The target is a bacterial cyclic nucleotide-binding domain-containing protein.

Target sequence: MNTAKELAENSLFRDLDKDGLAAFAGIAQEVSFGPEEVVYEAATAGDSFFVIVEGQFRVQVIDEHNDEVTVATLKVGSAFGEMEVLGNMNRTAAVVSEVDSRCYRFDASRTLELLKRNNNVAAIFYRQVCRELIQRLKSTTRNMGYFKSRAI

Starting minibinder: MRRFRFEDLDTSGFSPEMVEAVRSLLEVMDEEGVPEEAEEAAEEFLRKVARSGVQDPLVFFEGFIVNLASFEGNPDFEPPEDFLDEIFRRR

The predicted pose of the binder on its target:
Amino acid sequence: MNTAKELAENSLFRDLDKDGLAAFAGIAQEVSFGPEEVVYEAATAGDSFFVIVEGQFRVQVIDEHNDEVTVATLKVGSAFGEMEVLGNMNRTAAVVSEVDSRCYRFDASRTLELLKRNNNVAAIFYRQVCRELIQRLKSTTRNMGYFKSRAI
Amino acid sequence: MRRFRFEDLDTSGFSPEMVEAVRSLLEVMDEEGVPEEAEEAAEEFLRKVARSGVQDPLVFFEGFIVNLASFEGNPDFEPPEDFLDEIFRRR
């Protein structure tokens, strides 16, 4: 098991060179979740992000009837929570582990420190985050009857 | 169908680092194809950056992420004029 090797397989880190991967590996914390374990709730602080290396997760929002609605499923190779860390925003949805799962967790403060200290790493990483955001916008469905302020 | 290019911005006030950051983002936008419903939001953001005097690439990227992530959650979202000043203040 090599943390940098596992990170390199995730889309967020795909364009980083060896030194950039090592820098992120140095601040990565391995965490595990069981089935139905809540990783975080909506409206909580975006204090970390996660890279999925095993298992899968669902993204949930609460609708107007106070019912949980799954709006996405996240699998190996995906990440979540990075937008709230980089944008200094609260969580917009809950994330729940569906099965036995494993992630690398990255503290917001340590991530931002890393990015401040290495402009080349930061430029590459932010560029990839922007790419993923655009890809997500392309796949997002817009419903004319819904003005979703709390959707993903 | 791409319409917005680096030459469409008044970049005379940008540092070399800002020029590189903006060009890098525009390359990503062109490669991926910003969806039609988000094109105006992305263009308006870039014009706000050009007016803002921001010289820190990290503030620029953070601003883009916040702008588009907010638009994703609310297509009527329009960042306030002092949006980038607020992000800069946090750093």
């Amino acid at each position: 098991m090599n943390t940098a090797k596992e990170l390199a397989e995730n889309s967020l880190f795909r364009d980083l060179d060896k030194d950039g991967l090592a820098a992120f590996a140095g601040i990565a914390q391995e965490v595990s979740f069981g089935p139905e374990e809540v990783v975080y709730e909506a409206a909580t602080a975006g204090d970390s992000f996660f890279v999925i290396v095993e298992g899968q997760f669902r993204v949930q929002v609460i609708d107007e009837h106070n019912d949980e609605v799954t709006v996405a499923t996240l699998k190996v190779g995906s990440a979540f929570g990075e937008m709230e860390v980089l944008g200094n925003m609260n969580r917009t949805a809950a994330v729940v582990s569906e099965v036995d799962s494993r992630c690398y967790r990255f503290d917001a403060s340590r991530t931002l420190e890393l990015l401040k200290r290495n402009n080349n790493v930061a430029a590459i990483f932010y560029r990839q985050v922007c790419r993923e955001l655009i890809q997500r916008l392309k796949s997002t469905t817009r419903n004319m009857g819904y003005f979703k302020s709390r959707a993903i | 169908m791409r319409r917005f290019r680096f030459e469409d911005l008044d970049t005379s006030g940008f540092s070399p680092e800002m020029v590189e950051a903006v060009r890098s983002l525009l390359e990503v936008m062109d490669e991926e194809g910003v969806p039609e419903e988000a094109e105006e939001a992305a263009e308006e953001f870039l014009r706000k950056v050009a007016r803002s005097g921001v010289q820190d690439p990290l503030v620029f990227f953070e601003g883009f992420i916040v702008n588009l992530a907010s638009f994703e959650g609310n297509p009527d979202f329009e960042p306030p004029e002092d949006f980038l000043d607020e992000i800069f203040r946090r750093r």

All structures and outcomes here are computed predictions, and none has been tested by experiment.

## Round 1: F64I and E72D

The binder's Phe64, in helix 3, rests against the target's Cys130 and Ile134. Its Glu72 forms a salt bridge with target Arg136, touches Leu137 and hydrogen-bonds to Thr140. What happens when both become smaller?

Predicted affinity is far lower than for the starting design, which stays. The complex cannot be modelled reliably, so the new contacts are unknown. Shorter side chains may fall short of their partners, but either edit could be responsible.

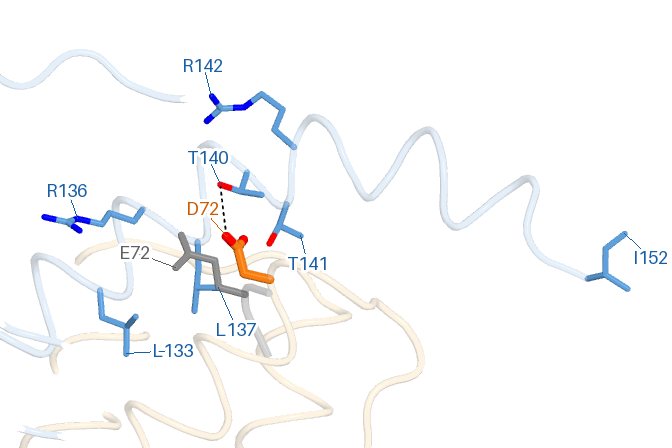
E72D near the target's Arg136, Leu137 and Thr140, with the old side chain gray, the new one orange and target residues blue. In every panel, a dashed line is a polar contact in that particular model; some don't hold up in repeat predictions, and the text doesn't count them.

## Round 2: A69M and G73A

In binder helix 3, Ala69 touches the target's Met89, while Gly73 has no lasting contact. How does enlarging both affect the design?

It becomes a better predicted binder, and both edits carry forward. Met69 reaches the target's Met83, Glu84, Met89 and Leu133, while Ala73 stays out of contact. Flexible methionine plausibly fills a largely hydrophobic space, and alanine may steady the helix, but their contributions are not separated.

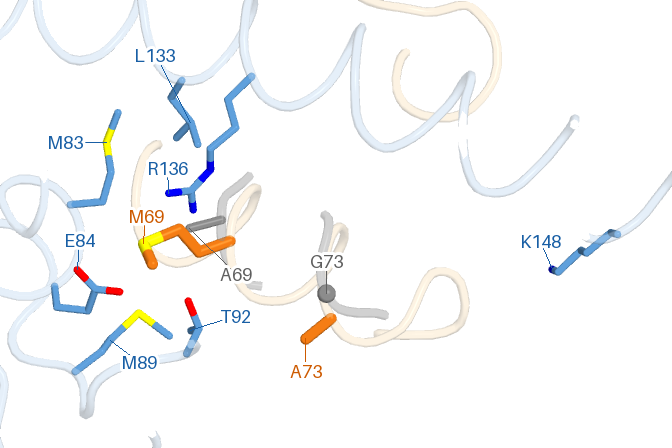
A69M and G73A with the target's Met83, Glu84, Met89 and Leu133.

## Round 3: E32L

Glu32, in binder helix 1, lies against the target's Arg131, Ile134 and Gln135. It forms a salt bridge with Arg131, a hydrogen bond with Gln135 and a backbone hydrogen bond with Lys138. What does leucine do here?

The edit is predicted to weaken binding and is dropped. Leu32 keeps the packing and backbone bond but loses both polar side-chain interactions, which probably explains the result. Elsewhere, binder Glu31 loses its salt bridge to target Arg127, and binder Glu72 its bond to Thr140.

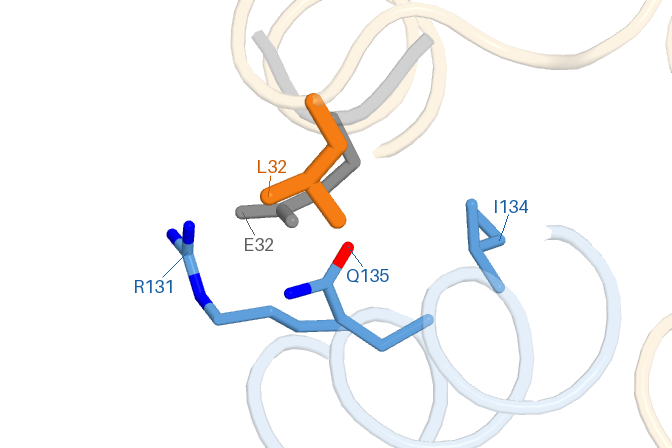
E32L beside the target's Arg131, Ile134 and Gln135.

## Round 4: E32S and P35L

Binder Glu32 pairs with the target's Arg131, and Pro35, in the following loop, sits against target Leu137, Lys138 and Thr141. How do serine and leucine compare?

This design ranks far lower than the best design so far. Ser32 retains hydrogen bonds to Gln135 and Lys138 but loses the salt bridge and packing. Leu35 loses steady contact, and the binder shifts on the target. Removing two neighboring supports may unseat this region.

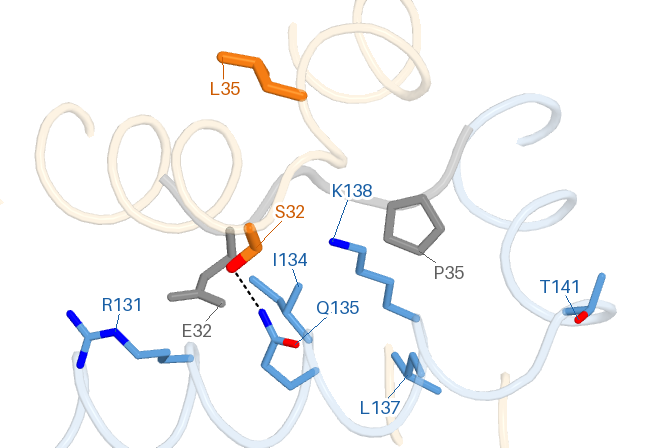
E32S and P35L with the target's Arg131, Gln135, Leu137 and Lys138.

## Round 5: P57I and L68M

In binder helix 3, Pro57 makes no consistent contact, and Leu68 touches the target's Leu133 and Leu137. What follows from these two hydrophobic replacements?

Predicted affinity is higher, and both are kept. Ile57 meets target Asn119, while Met68 holds the same partners as leucine. Binder Glu17 also gains a hydrogen bond to Asn119, and binder Met29 and Phe61 reach target Ile134 and Cys130, respectively. The helices may settle more snugly, though neither edit can claim the credit alone.

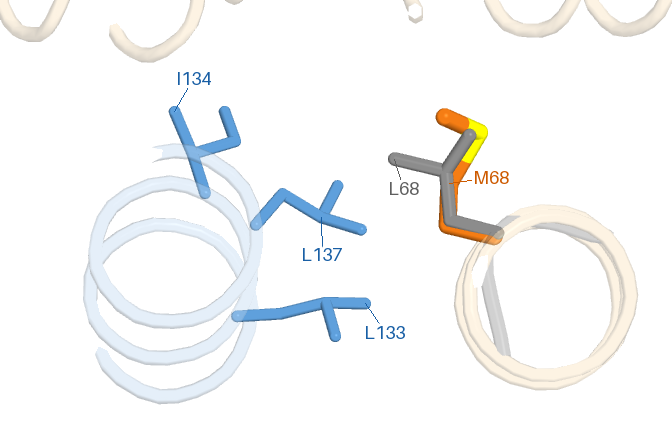
L68M beside the target's Leu133, Ile134 and Leu137.

## Round 6: L58H

Leu58, early in binder helix 3, nestles against the target's Leu115, Lys116 and Tyr126. How does a polar ring fare here?

Histidine is predicted to strengthen binding, so it joins the best design so far. It gives up Lys116 but still touches Leu115 and Tyr126, and adds hydrogen bonds to target Asn119 and Tyr126. This mixed patch seems to suit a side chain that can both pack and hydrogen-bond.

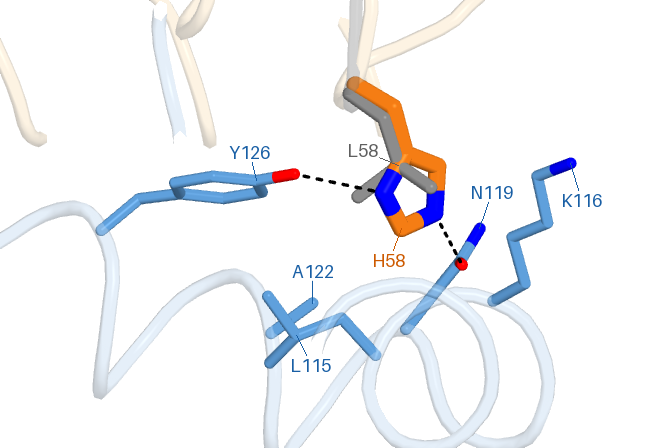
L58H among the target's Leu115, Lys116, Asn119 and Tyr126.

## Round 7: A50V

Ala50, in binder helix 2, has no regular target partner. Does a branched side chain make a difference?

The design ranks about the same, and alanine stays. Val50 also remains clear of the target, which probably explains the indifference.

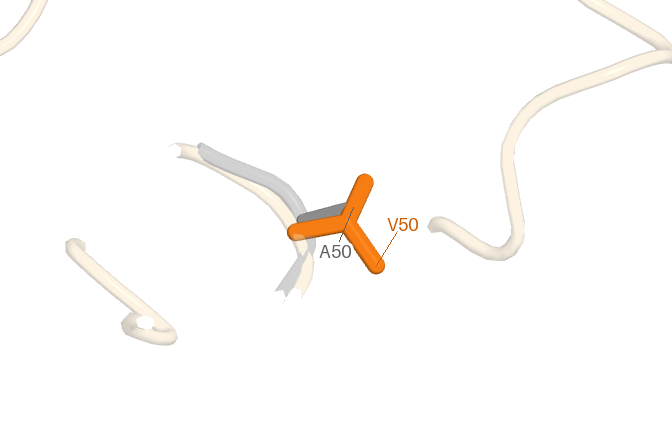
A50V, with no target residue near enough to show.

## Round 8: P79V

Pro79 lies in a binder loop without steady target contact. What does replacing its rigid ring do?

Predicted affinity is essentially unchanged, and the edit is not kept. Val79 finds no partner either, and a new contact between binder Arg90 and target Asn88 brings no evident benefit.

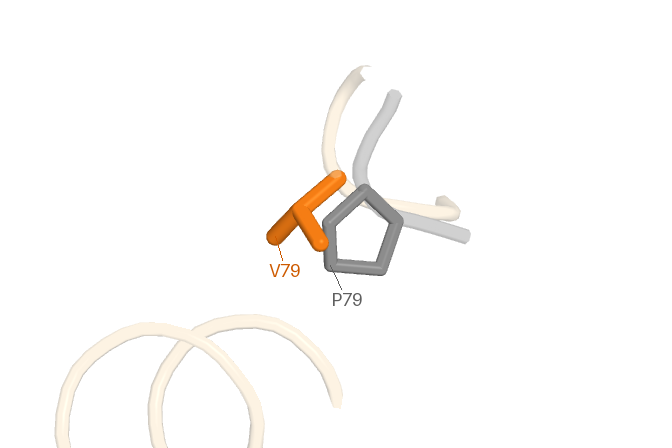
P79V, with no target residue in drawing range.

## Round 9: S24D and F61Y

Ser24, in binder helix 1, hydrogen-bonds to the target's Arg127. Binder Phe61, in helix 3, leans on target Tyr126 and Cys130. What do an added charge and hydroxyl bring?

The pair ranks level with the best design so far and is set aside. Asp24 trades the hydrogen bonds for a salt bridge to Arg127, and Tyr61 keeps phenylalanine's partners. Both look like even exchanges, although opposing effects could cancel.

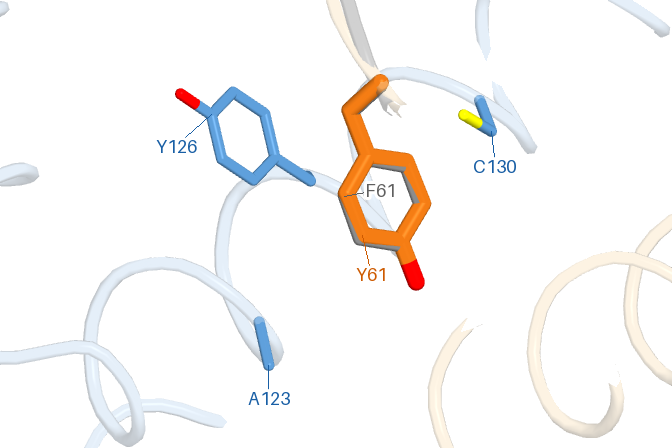
F61Y near the target's Ala123, Tyr126 and Cys130.

## Round 10: P35L

The binder's loop residue Pro35 touches target Leu137 and Lys138. What does leucine do on its own?

The result is a poorer predicted binder, so proline stays. Leu35 makes no lasting contact, and the binder repositions, gaining some contacts but losing others, including its Phe64 against target Leu133. Proline's constrained backbone may hold the loop in a shape that fits the target.

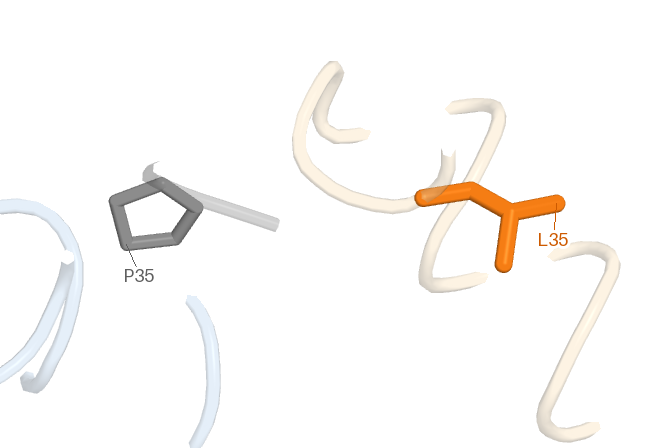
P35L, with the old binder overlaid on the new pose and no target residue close enough to draw.

## Round 11: L25S and E72T

Leu25, in binder helix 1, covers the target's Cys130. Binder Glu72 lies against target Arg136, Leu137 and Thr140, with a salt bridge and a hydrogen bond. Can small hydroxyl-bearing residues serve instead?

Together they are predicted to weaken binding, and neither is retained. Ser25 only grazes Cys130, and Thr72 keeps just Leu137. Lost hydrophobic cover and lost polar pairing could each contribute.

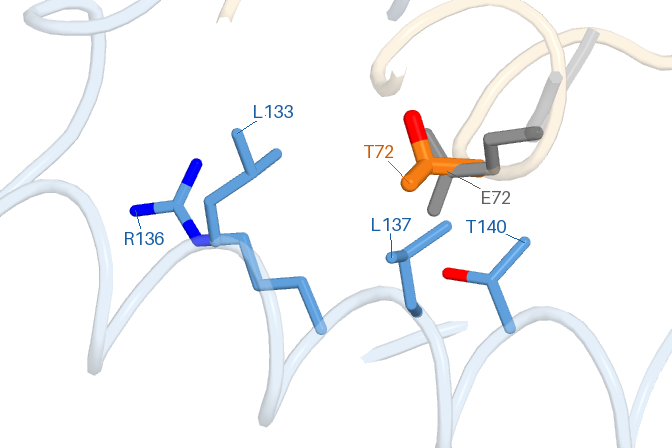
E72T beside the target's Arg136, Leu137 and Thr140.

## Round 12: V34A and P35L

In the binder loop after helix 1, Val34 touches target Ile134, and Pro35 touches Leu137 and Lys138. What if one shrinks as the other grows?

The design ranks lower and is discarded. Ala34 hardly reaches Ile134. Leu35 now contacts target Lys138 and Thr141 but again misses Leu137, consistent with proline fitting this loop better, though the alanine may share the cost.

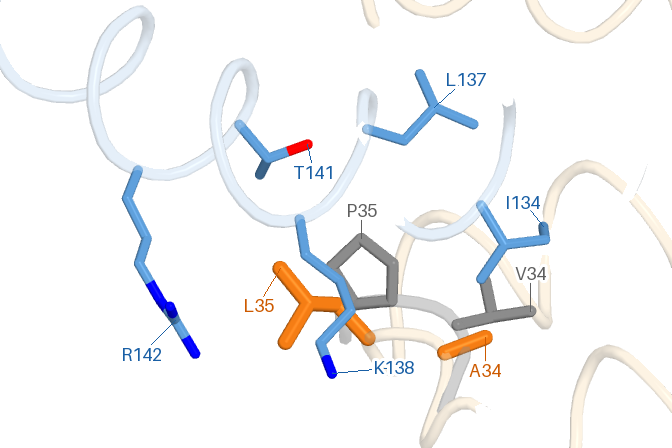
V34A and P35L with the target's Ile134, Leu137, Lys138 and Thr141.

## Round 13: F64I and M69Q

Binder Phe64 spans the target's Cys130, Leu133 and Ile134, while binder Met69 meets target Met83, Met89, Leu133 and Arg136. How do isoleucine and glutamine fare?

Predicted affinity is far lower, and both edits are dropped. Ile64 merely brushes Cys130, Gln69 keeps only Met83 and Met89, and binder Pro35 loses its contacts. The hydrophobic center is probably underfilled. Both designs containing F64I rank far lower, which casts suspicion on it without isolating it.

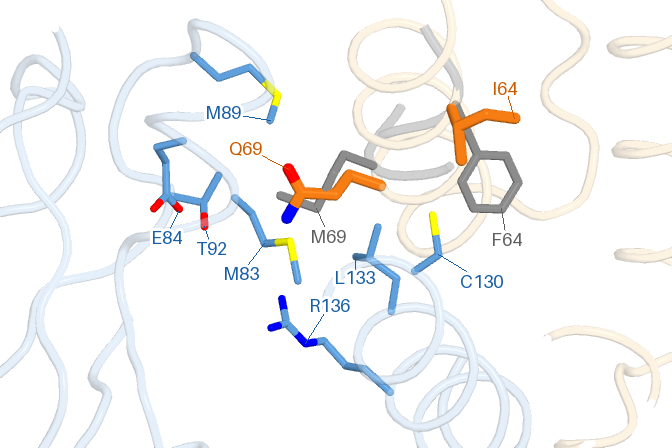
F64I and M69Q with the target's Met83, Met89, Cys130 and Leu133.

## Round 14: R5K

Arg5, in a loop near the binder's N-terminus, has no stable target contact. Does exchanging one positive residue for another matter?

Predicted binding is about the same, so arginine remains. Lys5 preserves the charge and likewise stays off the interface, presumably leaving little to change.

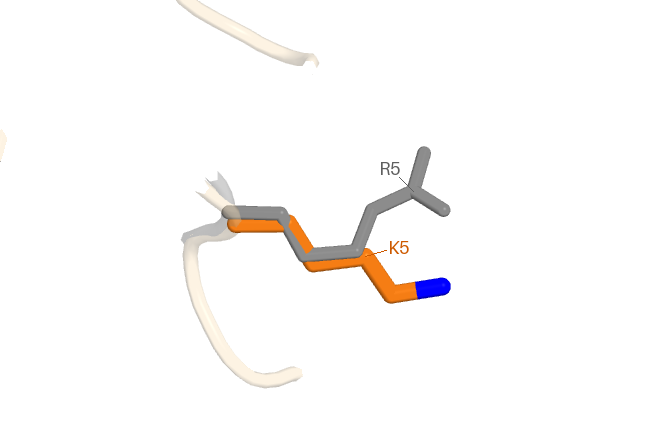
R5K, with no target residue nearby to display.

## Round 15: S24D

Binder Ser24 makes side-chain and backbone hydrogen bonds with the target's Arg127. What does aspartate do alone?

The ranking holds steady, and serine stays. Asp24 makes no persistent contact this time, so the salt bridge of round 9 appears unreliable. Position 24 may matter little, perhaps because binder Glu27 and Glu31 already engage Arg127.

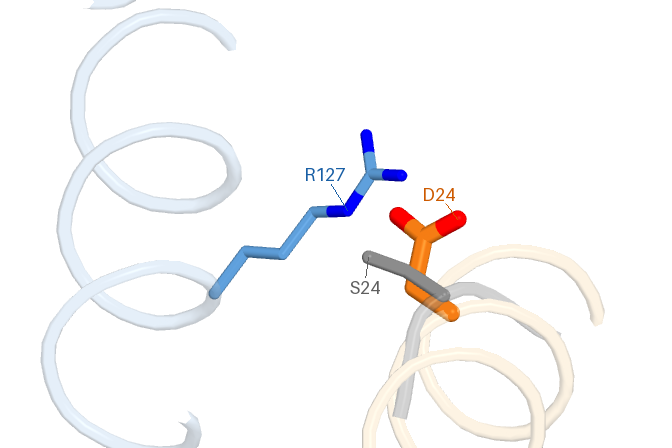
S24D beside the target's Arg127.

## Round 16: E32W and H58W

Binder Glu32 makes polar contacts with target Arg131, Gln135 and Lys138, and binder His58 hydrogen-bonds to target Asn119 and Tyr126. What happens with tryptophan at both positions?

This is a poorer predicted binder, and neither edit is kept. Trp32 touches Arg131 and retains the backbone bond to Lys138, but loses the salt bridge and the Gln135 bond. Trp58 rests on target Lys116 and Tyr126 without hydrogen bonds. Bulk apparently fails to replace polar pairing, though the two effects cannot be separated.

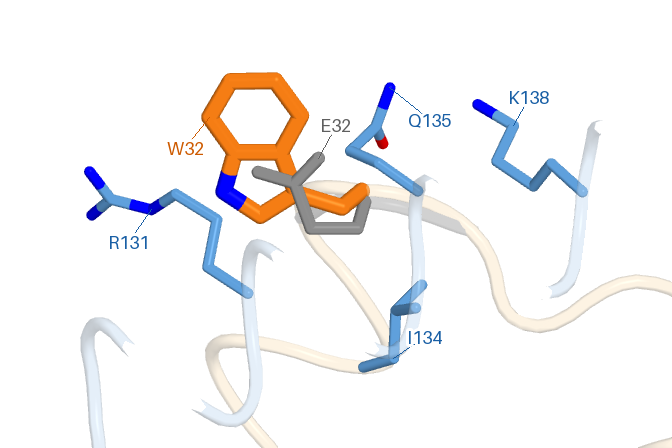
E32W near the target's Arg131, Ile134, Gln135 and Lys138.

## The overall best

The design from round 6 carries P57I, L58H, L68M, A69M and G73A. It ranks far higher than the start, and its interface is predicted with confidence.

Final sequence: MRRFRFEDLDTSGFSPEMVEAVRSLLEVMDEEGVPEEAEEAAEEFLRKVARSGVQDIHVFFEGFIVNMMSFEANPDFEPPEDFLDEIFRRR

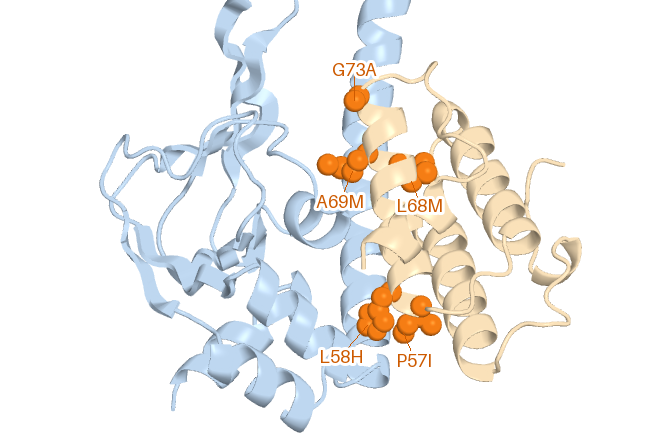
The final complex, with the target pale blue, the binder pale orange and the side chains changed from the start as orange spheres.

## What this target wants

The predictions favor a well-filled hydrophobic center along binder helix 3. Aromatic Phe64 covers the target's Cys130, Leu133 and Ile134, while Met68 and Met69 extend the packing to target Leu137, Met83 and Met89. Binder Leu25, Val34 and Ile65 add nonpolar cover. Support for these choices comes from paired edits or modelled contacts alone.

Around that center, the predictions favor matched polar groups. Single edits support glutamate at binder position 32, facing target Arg131 and Gln135, and histidine at 58, facing target Asn119 and Tyr126. They also support proline at binder position 35. Less directly, they favor the long acidic side chain of binder Glu72 against target Arg136 and Thr140.

The predictions argue against shrinking the central side chains, exchanging polar partners for hydrophobic bulk, or putting leucine in place of Pro35. The edits tried at binder positions 5, 24, 50, 61 and 79 offer no predicted gain.